Interviewer: The target is a transglutaminase domain-containing protein from Fluviicola.

Target sequence: MIDFELTSNDPYSVAFREAGISSFKDACDFVAKLPYGRNTNREDFGLVLSEKKGTCSSKHALLASLALENGYPEVELIAGIFLMNGETHLKLIDFFKDKAYQNIPECHCYLRLKGERFDFTDLSDSLEKIAPKLVREQRIDPNQVSDWKIMIHKHYLQGWLNRNPQFHITLDELWSDREAAISLLSE

Starting binder: QEDDNVTDAEFHEMLIDLAFDDEDNEEKLRRAIYLMRNSNLSDEAKEWLREFLKFKGIDEDDYVQ

Structure prediction before any mutation:
């Protein structure tokens, strides 16, 4: 990832410097070390710092906003659709054994710079397993990581179900199965 | 040329392309709005386009001839 000093007087740059973090690379490393968890308000990315946790969405929205504050719009926030299964996540190996489908298209947030992807969700190498399974990518603004991201994800899933009528499930049923899968990943 | 026998599935694929297309595609948007207004698509299919327009801040009246 590109490195630069956090010299802006905008709120996220100030918050990171008050936490003793003065470079973008150190900010990325700090955020990657935070536990995974949903914040009390998904629209307030500063809660990643104050609550000391975040999701792929909130962590990367914070870092993309930080890059923008310091004049680096080339650090892109990406919403990517990948085919989630036991190959991408070992905890899901048995999840699909009783399902008509063998994966679930899942929406993941990460950063992109000059075509290279960077994932600061945690310290794992999950992008190495996710990248070969990506089927769509969209650059989004930080304010699109909640309602917009959920909407485009559900649109994709409905199209996927339309192409696979043999699954005999509705979008609501699939979304429930998706939530069960995500819950397993949190264990 | 307008083709009013677009299925719900075909319409939904058009919406996925609109959502994930980084390029401005006014032609696809005009066609989607035309189909929403002039076809026998299900209410559910039409509601997907209405949600898209709402999130993009698009006034559909700017795309009607």
């Amino acid at each position: 990832m590109i490195d630069f000093e956090l010299t802006s007087n905008d709120p996220y740059s100030v918050a990171f410097r008050e936490a003793g973090i003065s470079s973008f690379k150190d900010a990325c490393d700090f955020v990657a070390k935070l536990p995974y968890g949903r914040n009390t308000n998904r629209e307030d990315f500063g809660l990643v710092l104050s609550e000391k946790k975040g999701t792929c969405s909130s962590k990367h929205a914070l870092l993309a906003s930080l890059a923008l504050e310091n004049g680096y719009p080339e650090v892109e926030l990406i919403a990517g659709i990948f085919l989630m299964n036991g190959e991408t996540h070992l905890k899901l190996i048995d999840f699909f054994k009783d399902k008509a489908y063998q994966n679930i298209p899942e929406c993941h947030c990460y950063l992109r710079l000059k075509g290279e992807r960077f994932d600061f969700t945690d310290l794992s190498d999950s992008l190495e397993k996710i990248a070969p399974k990506l089927v769509r990518e969209q650059r989004i603004d930080p304010n699109q990581v909640s309602d917009w991201k959920i909407m485009i994800h559900k649109h994709y899933l409905q199209g996927w179900l339309n192409r696979n009528p043999q699954f005999h499930i509705t979008l609501d049923e699939l979304w429930s199965d998706r939530e069960a899968a995500i819950s397993l990943l949190s264990e | 040329q307008e083709d009013d026998n677009v299925t719900d599935a075909e319409f939904h694929e058009m919406l996925i392309d609109l959502a994930f297309d980084d390029e401005d595609n006014e032609e696809k948007l005009r066609r989607a709005i035309y189909l929403m207004r002039n076809s026998n698509l299900s209410d559910e299919a039409k509601e997907w386009l209405r949600e898209f327009l709402k999130f993009k801040g698009i006034d559909e009246d700017d795309y009607v001839q």

Designer: All structures and outcomes here are computed predictions, unverified by experiment.

Interviewer: Would you expect changing the binder's phenylalanine 20 to threonine and glutamate 51 to lysine to help it engage the target?

Designer: No, it should greatly hinder engagement, so the parent sequence stays. Phe20, on helix 1, rests against the target's Ile81, Arg136, Gln138 and Ile152, while Glu51 only grazes its Met151. The new design has no reliable placement. Losing the ring may matter, but the replacements aren't separated.

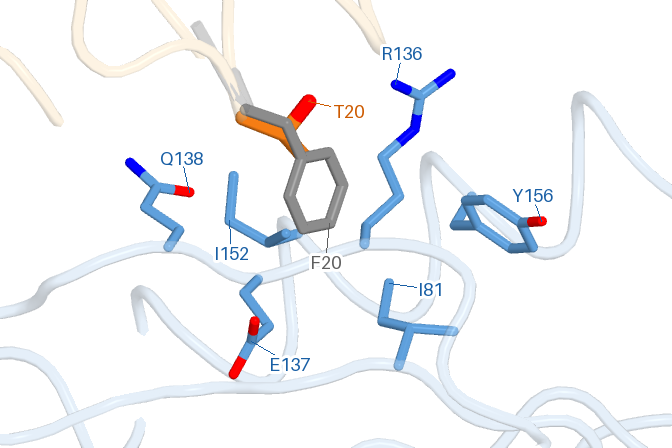
Phenylalanine 20 to threonine near target Ile81 and Ile152, with the old side chain gray, the new orange and target residues blue. Dashes in these pictures mark polar contacts in a single prediction; the description keeps to bonds found in a majority of the models.

Interviewer: Would phenylalanine 20 to tryptophan hurt how this binder sticks?

Designer: No, it should help greatly, and this becomes the parent sequence. Trp20 keeps the old contacts, adds target Ala79 and Glu137, and hydrogen-bonds to the Ile152 backbone. The larger ring probably fills this site better. The binder's Asp21 also gains a salt bridge with target Arg136.

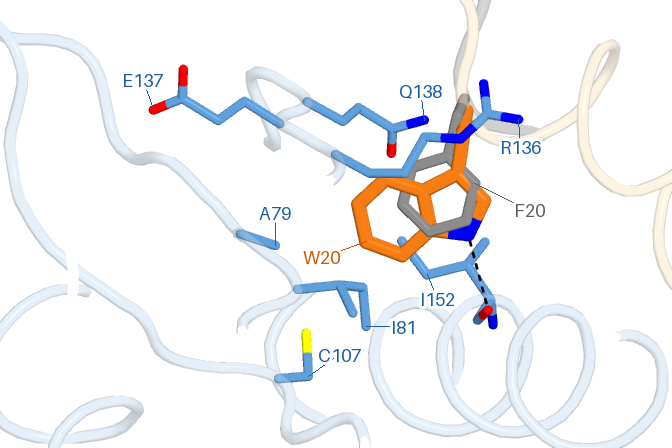
Phenylalanine 20 to tryptophan among target Ala79, Ile81, Arg136 and Ile152.

Interviewer: What's your best estimate for leucine 15 to methionine with aspartate 22 to arginine?

Designer: Binding weakens sharply, by this estimate, and we drop both. Met15 makes fuller contact with target His155, but loop residue 22 now puts a positive charge near target Arg112. Repulsion plausibly contributes.

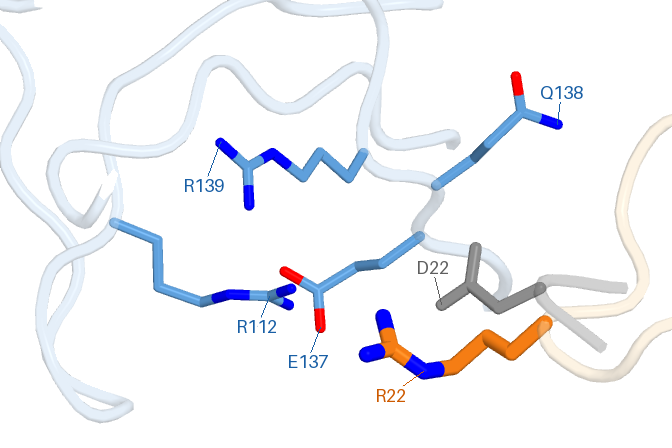
Aspartate 22 to arginine near target Arg112 and Arg139.

Interviewer: How's binding affected by glutamate 13 to threonine and isoleucine 16 to leucine?

Designer: Very negatively, in the prediction, so neither stays. Thr13 loses the salt bridge to target Arg163. Ile16 lies against target His155 and Tyr156, whereas leucine holds only Tyr156. Either loss could matter.

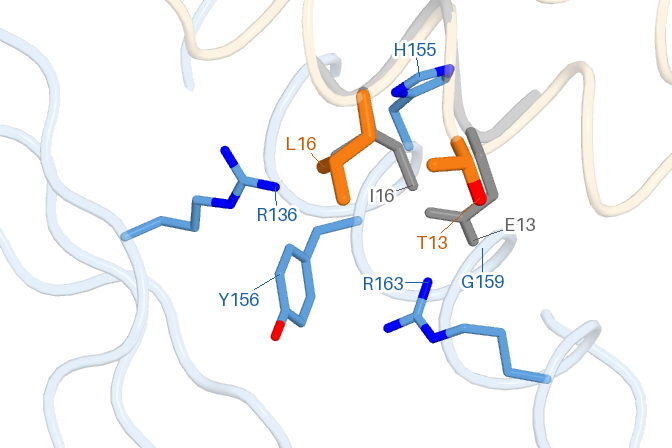
Isoleucine 16 to leucine and glutamate 13 to threonine near target His155, Tyr156 and Arg163.

Interviewer: Leucine 15 to alanine with aspartate 21 to asparagine would impair recognition. True?

Designer: True, predicted recognition falls steeply, and the parent sequence stands. Ala15 sits against target His155, but neutral Asn21 gives up the Arg136 salt bridge. The binder's His12 also loses its hydrogen bond to the His155 backbone, so the cost may be spread out.

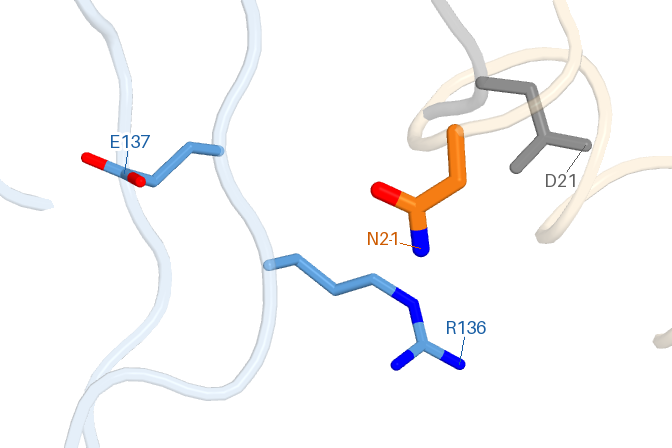
Aspartate 21 to asparagine beside target Arg136 and Glu137.

Interviewer: Would you expect leucine 15 to lysine and aspartate 17 to leucine to help?

Designer: No, they should hinder engagement severely, and both are discarded. Leu15 only brushes target His155, but Asp17 pairs with target Arg136, which leucine cannot do. That may contribute, though no trustworthy pose emerges to inspect.

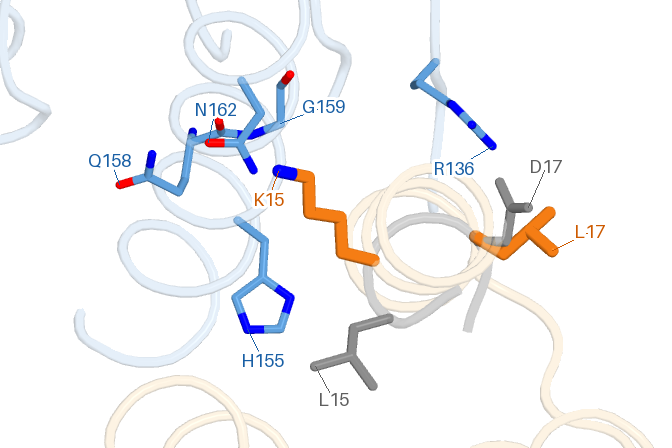
Leucine 15 to lysine and aspartate 17 to leucine, laid onto the earlier pose near target His155 and Arg136.

Interviewer: Would tryptophan 48 to serine and phenylalanine 52 to leucine hurt?

Designer: Yes, they're predicted to hurt badly, so we keep neither. On helix 3, Trp48 covers target Lys154, His155, Gln158 and Leu171, while serine scarcely reaches His155. Leu52 retains target Trp148 and Met151, making position 48 the likelier cause.

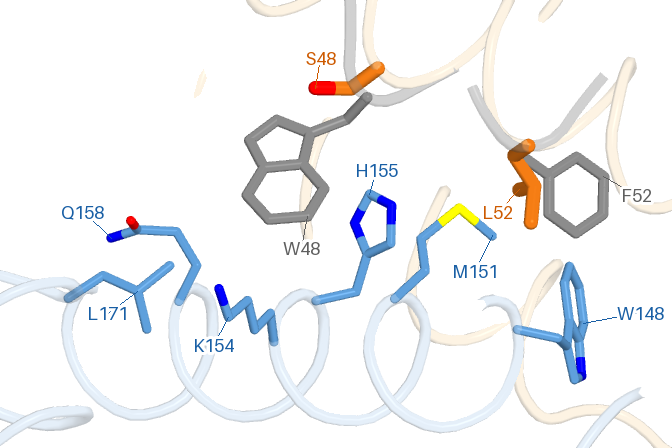
Tryptophan 48 to serine and phenylalanine 52 to leucine against target Trp148, Met151 and His155.

Interviewer: Does glutamate 13 to tyrosine with tryptophan 20 to threonine strengthen, weaken or preserve binding?

Designer: It weakens it greatly, by this estimate, and is set aside. The design removes both the charge facing target Arg163 and the ring against target Ile81 and Ile152. As with the earlier Thr20 design, its placement is uncertain.

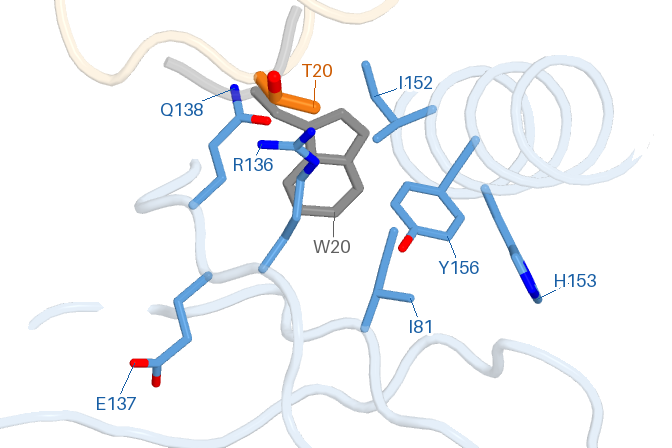
Tryptophan 20 to threonine near target Ile81, Arg136 and Ile152.

Interviewer: How's binding affected by alanine 19 to lysine and phenylalanine 55 to asparagine?

Designer: Very negatively, as modelled, so the parent sequence remains. Ala19's backbone hydrogen-bonds to target Gln138, and Phe55 lies on target Asp147, Trp148 and Met151. No dependable pose results, but polar replacements may suit these largely greasy surroundings poorly.

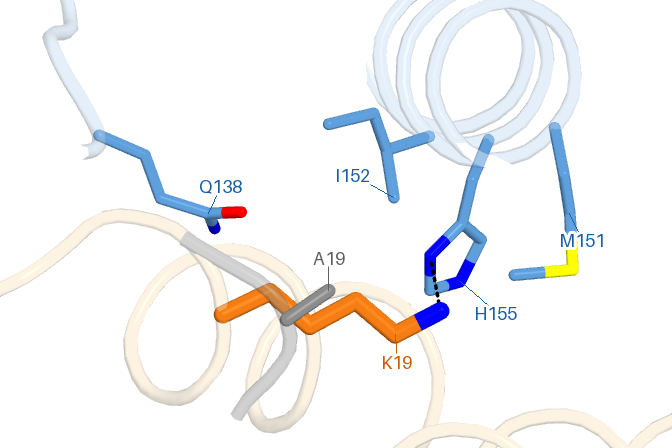
Alanine 19 to lysine near target Gln138, Met151 and Ile152.

Interviewer: Tryptophan 48 to methionine with phenylalanine 52 to tyrosine would impair recognition. True?

Designer: True, it should suffer greatly, and neither is kept. Tyr52 preserves phenylalanine's contacts, while Met48 holds target His155 and Gln158 but loses Lys154 and Leu171. A flexible chain probably can't match tryptophan's broad face.

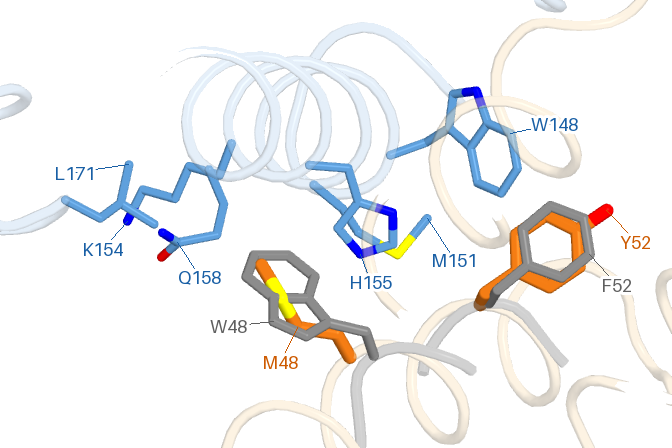
Tryptophan 48 to methionine and phenylalanine 52 to tyrosine near target Trp148, Lys154 and Leu171.

Interviewer: Would you expect alanine 19 to methionine and alanine 32 to leucine to help?

Designer: Yes, they should help, and both enter the parent sequence. Met19 keeps the backbone bond to target Gln138 and adds packing against Ile152 and His155, though the binder's Asp21 loses its salt bridge. Position 32, on helix 2, has no lasting target contact either way. Methionine's reach is the visible explanation, but it isn't isolated.

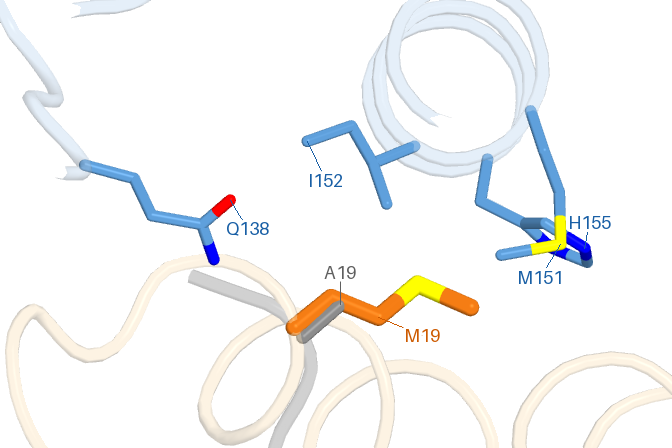
Alanine 19 to methionine beside target Gln138, Ile152 and His155.

Interviewer: Would glutamate 13 to arginine and aspartate 17 to alanine hurt?

Designer: Yes, a large loss is predicted, so both are dropped. The salt bridges to target Arg163 and Arg136 vanish, and neither new residue finds a steady partner. Those arginines seem to want acids opposite them.

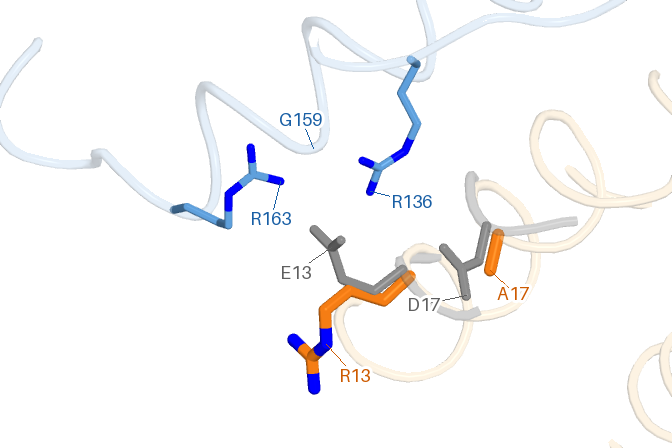
Glutamate 13 to arginine and aspartate 17 to alanine near target Arg163 and Arg136.

Interviewer: What's your estimate for aspartate 43 to glutamate?

Designer: It roughly preserves predicted binding, and isn't adopted. This helix 3 position keeps its charge and has no stable target contact before or after.

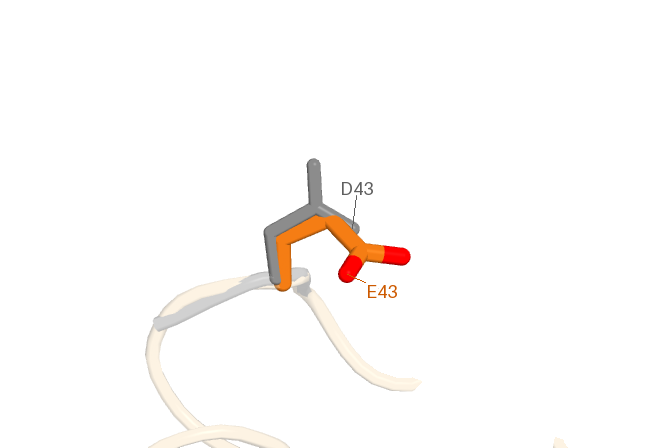
Aspartate 43 to glutamate, with no target residue close enough to draw.

Interviewer: How's binding affected by histidine 12 to tyrosine and tryptophan 20 to leucine?

Designer: Very negatively, by prediction, so the parent sequence holds. His12 hydrogen-bonds to target His155 and touches Gln158, whereas tyrosine meets Asn162 instead. Leu20 loses target Ala79, Gln138 and the Ile152 backbone bond. Both changes may loosen helix 1.

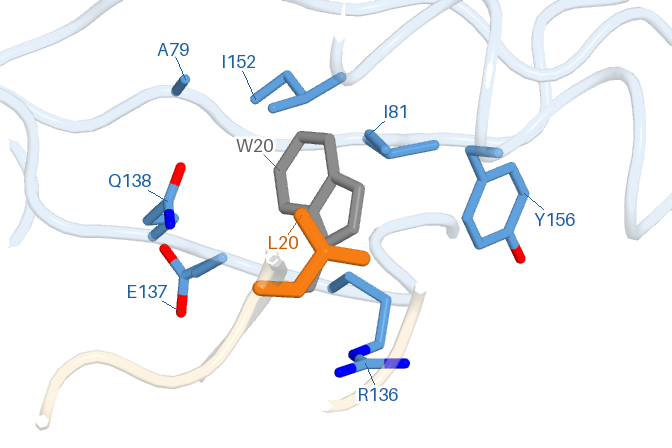
Tryptophan 20 to leucine among target Ala79, Ile81, Gln138 and Ile152.

Interviewer: Asparagine 40 to aspartate would impair recognition. True?

Designer: Not true; it should stay about steady, and we retain Asn40. Neither residue engages the target from this loop, so the added charge probably matters little.

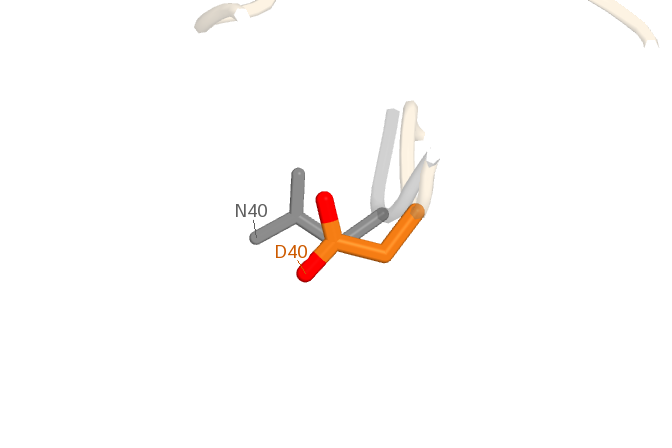
Asparagine 40 to aspartate, with no target residue close enough to draw.

Interviewer: Would you expect aspartate 21 to serine and glutamate 47 to aspartate to help?

Designer: Yes, they should help, giving a new parent sequence. Asp21 only skims target Gln138, and neither new residue holds the target, so direct contacts don't explain the gain. Elsewhere, the binder's His12 gains hydrogen bonds to the backbone of target His155 and Gly159, and its Leu15 settles on His155, while its Trp20 and Glu51 lose hydrogen bonds.

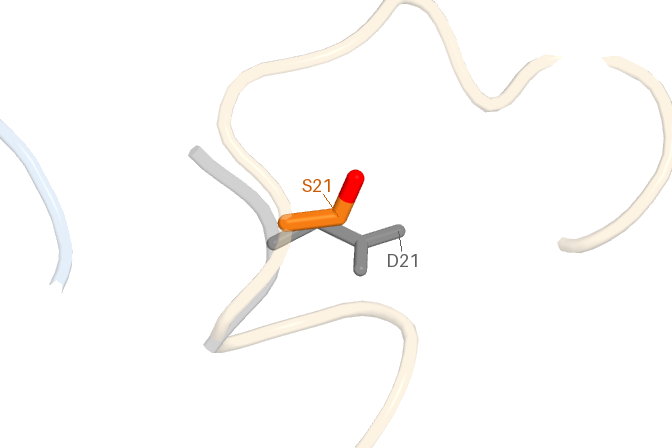
Aspartate 21 to serine, with no target residue close enough to draw.

Interviewer: Would isoleucine 16 to valine hurt?

Designer: Yes, it's predicted to hurt, so Ile16 stays. Valine still touches target His155 and Tyr156, but the binder's His12 loses those backbone bonds and its Leu15 slips off His155. The shorter side chain may seat the helix differently.

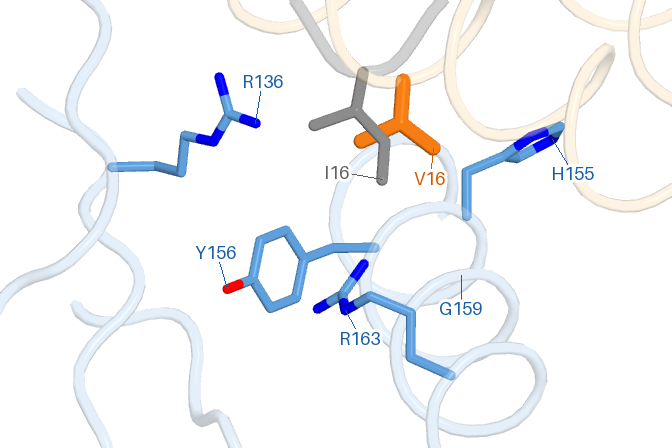
Isoleucine 16 to valine against target His155 and Tyr156.

Interviewer: And your estimate for leucine 15 to aspartate with tryptophan 48 to arginine?

Designer: Predicted binding weakens greatly, and neither is kept. Asp15 hardly reaches target His155. Arg48 touches His155 and Gln158 but gives up target Met151, Lys154 and Leu171. Both trade nonpolar surface for charge, which probably fits poorly here.

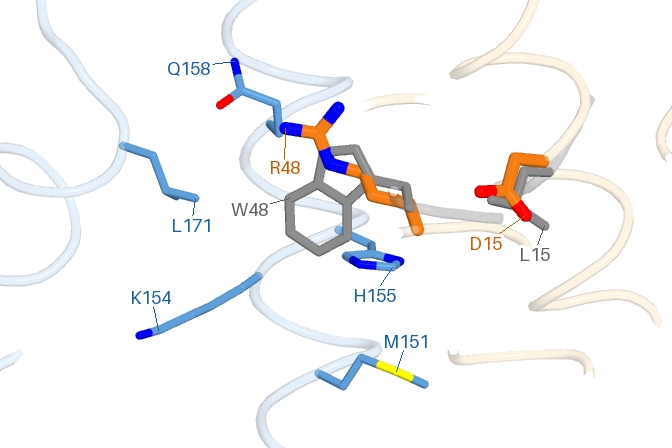
Tryptophan 48 to arginine and leucine 15 to aspartate near target Lys154, His155 and Leu171.

Interviewer: Which design comes out best?

Designer: The one carrying Met19, Trp20, Ser21, Leu32 and Asp47. It is predicted to bind far better than the start, with a confidently modelled interface.

Its sequence: QEDDNVTDAEFHEMLIDLMWSDEDNEEKLRRLIYLMRNSNLSDEAKDWLREFLKFKGIDEDDYVQ

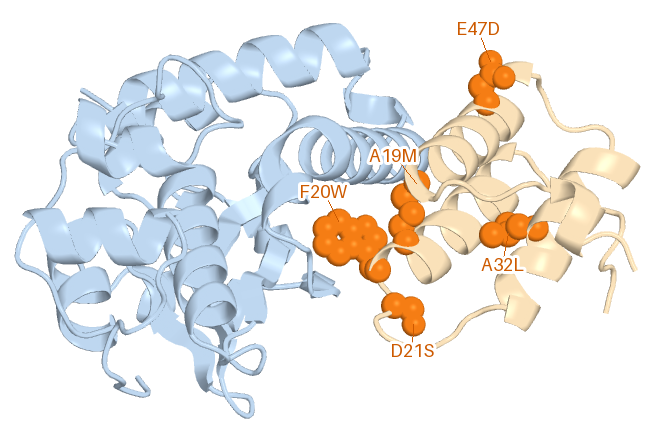
The final complex, with the target pale blue, the binder pale orange and side chains that differ from the start as orange spheres.

Interviewer: What does this target want from a binder?

Designer: The predictions favor large nonpolar side chains on helices 1 and 3, edged by acids. The clearest preferences, from single replacements, are tryptophan over phenylalanine at binder position 20, against target Ile81 and Ile152, and isoleucine over valine at 16, against His155 and Tyr156.

Paired replacements and contacts suggest the rest. The binder's His12, Leu15 and Met19 gather around target His155. Its Trp48, Phe52 and Phe55 cover the target helix from Asp147 to His155, and its Glu13 and Asp17 pair with target Arg163 and Arg136.

The predictions argue against shrinking the aromatic residues, removing those two acids, or putting positive charge near target Arg112. Conservative replacements at binder positions 40 and 43 appear to make little difference.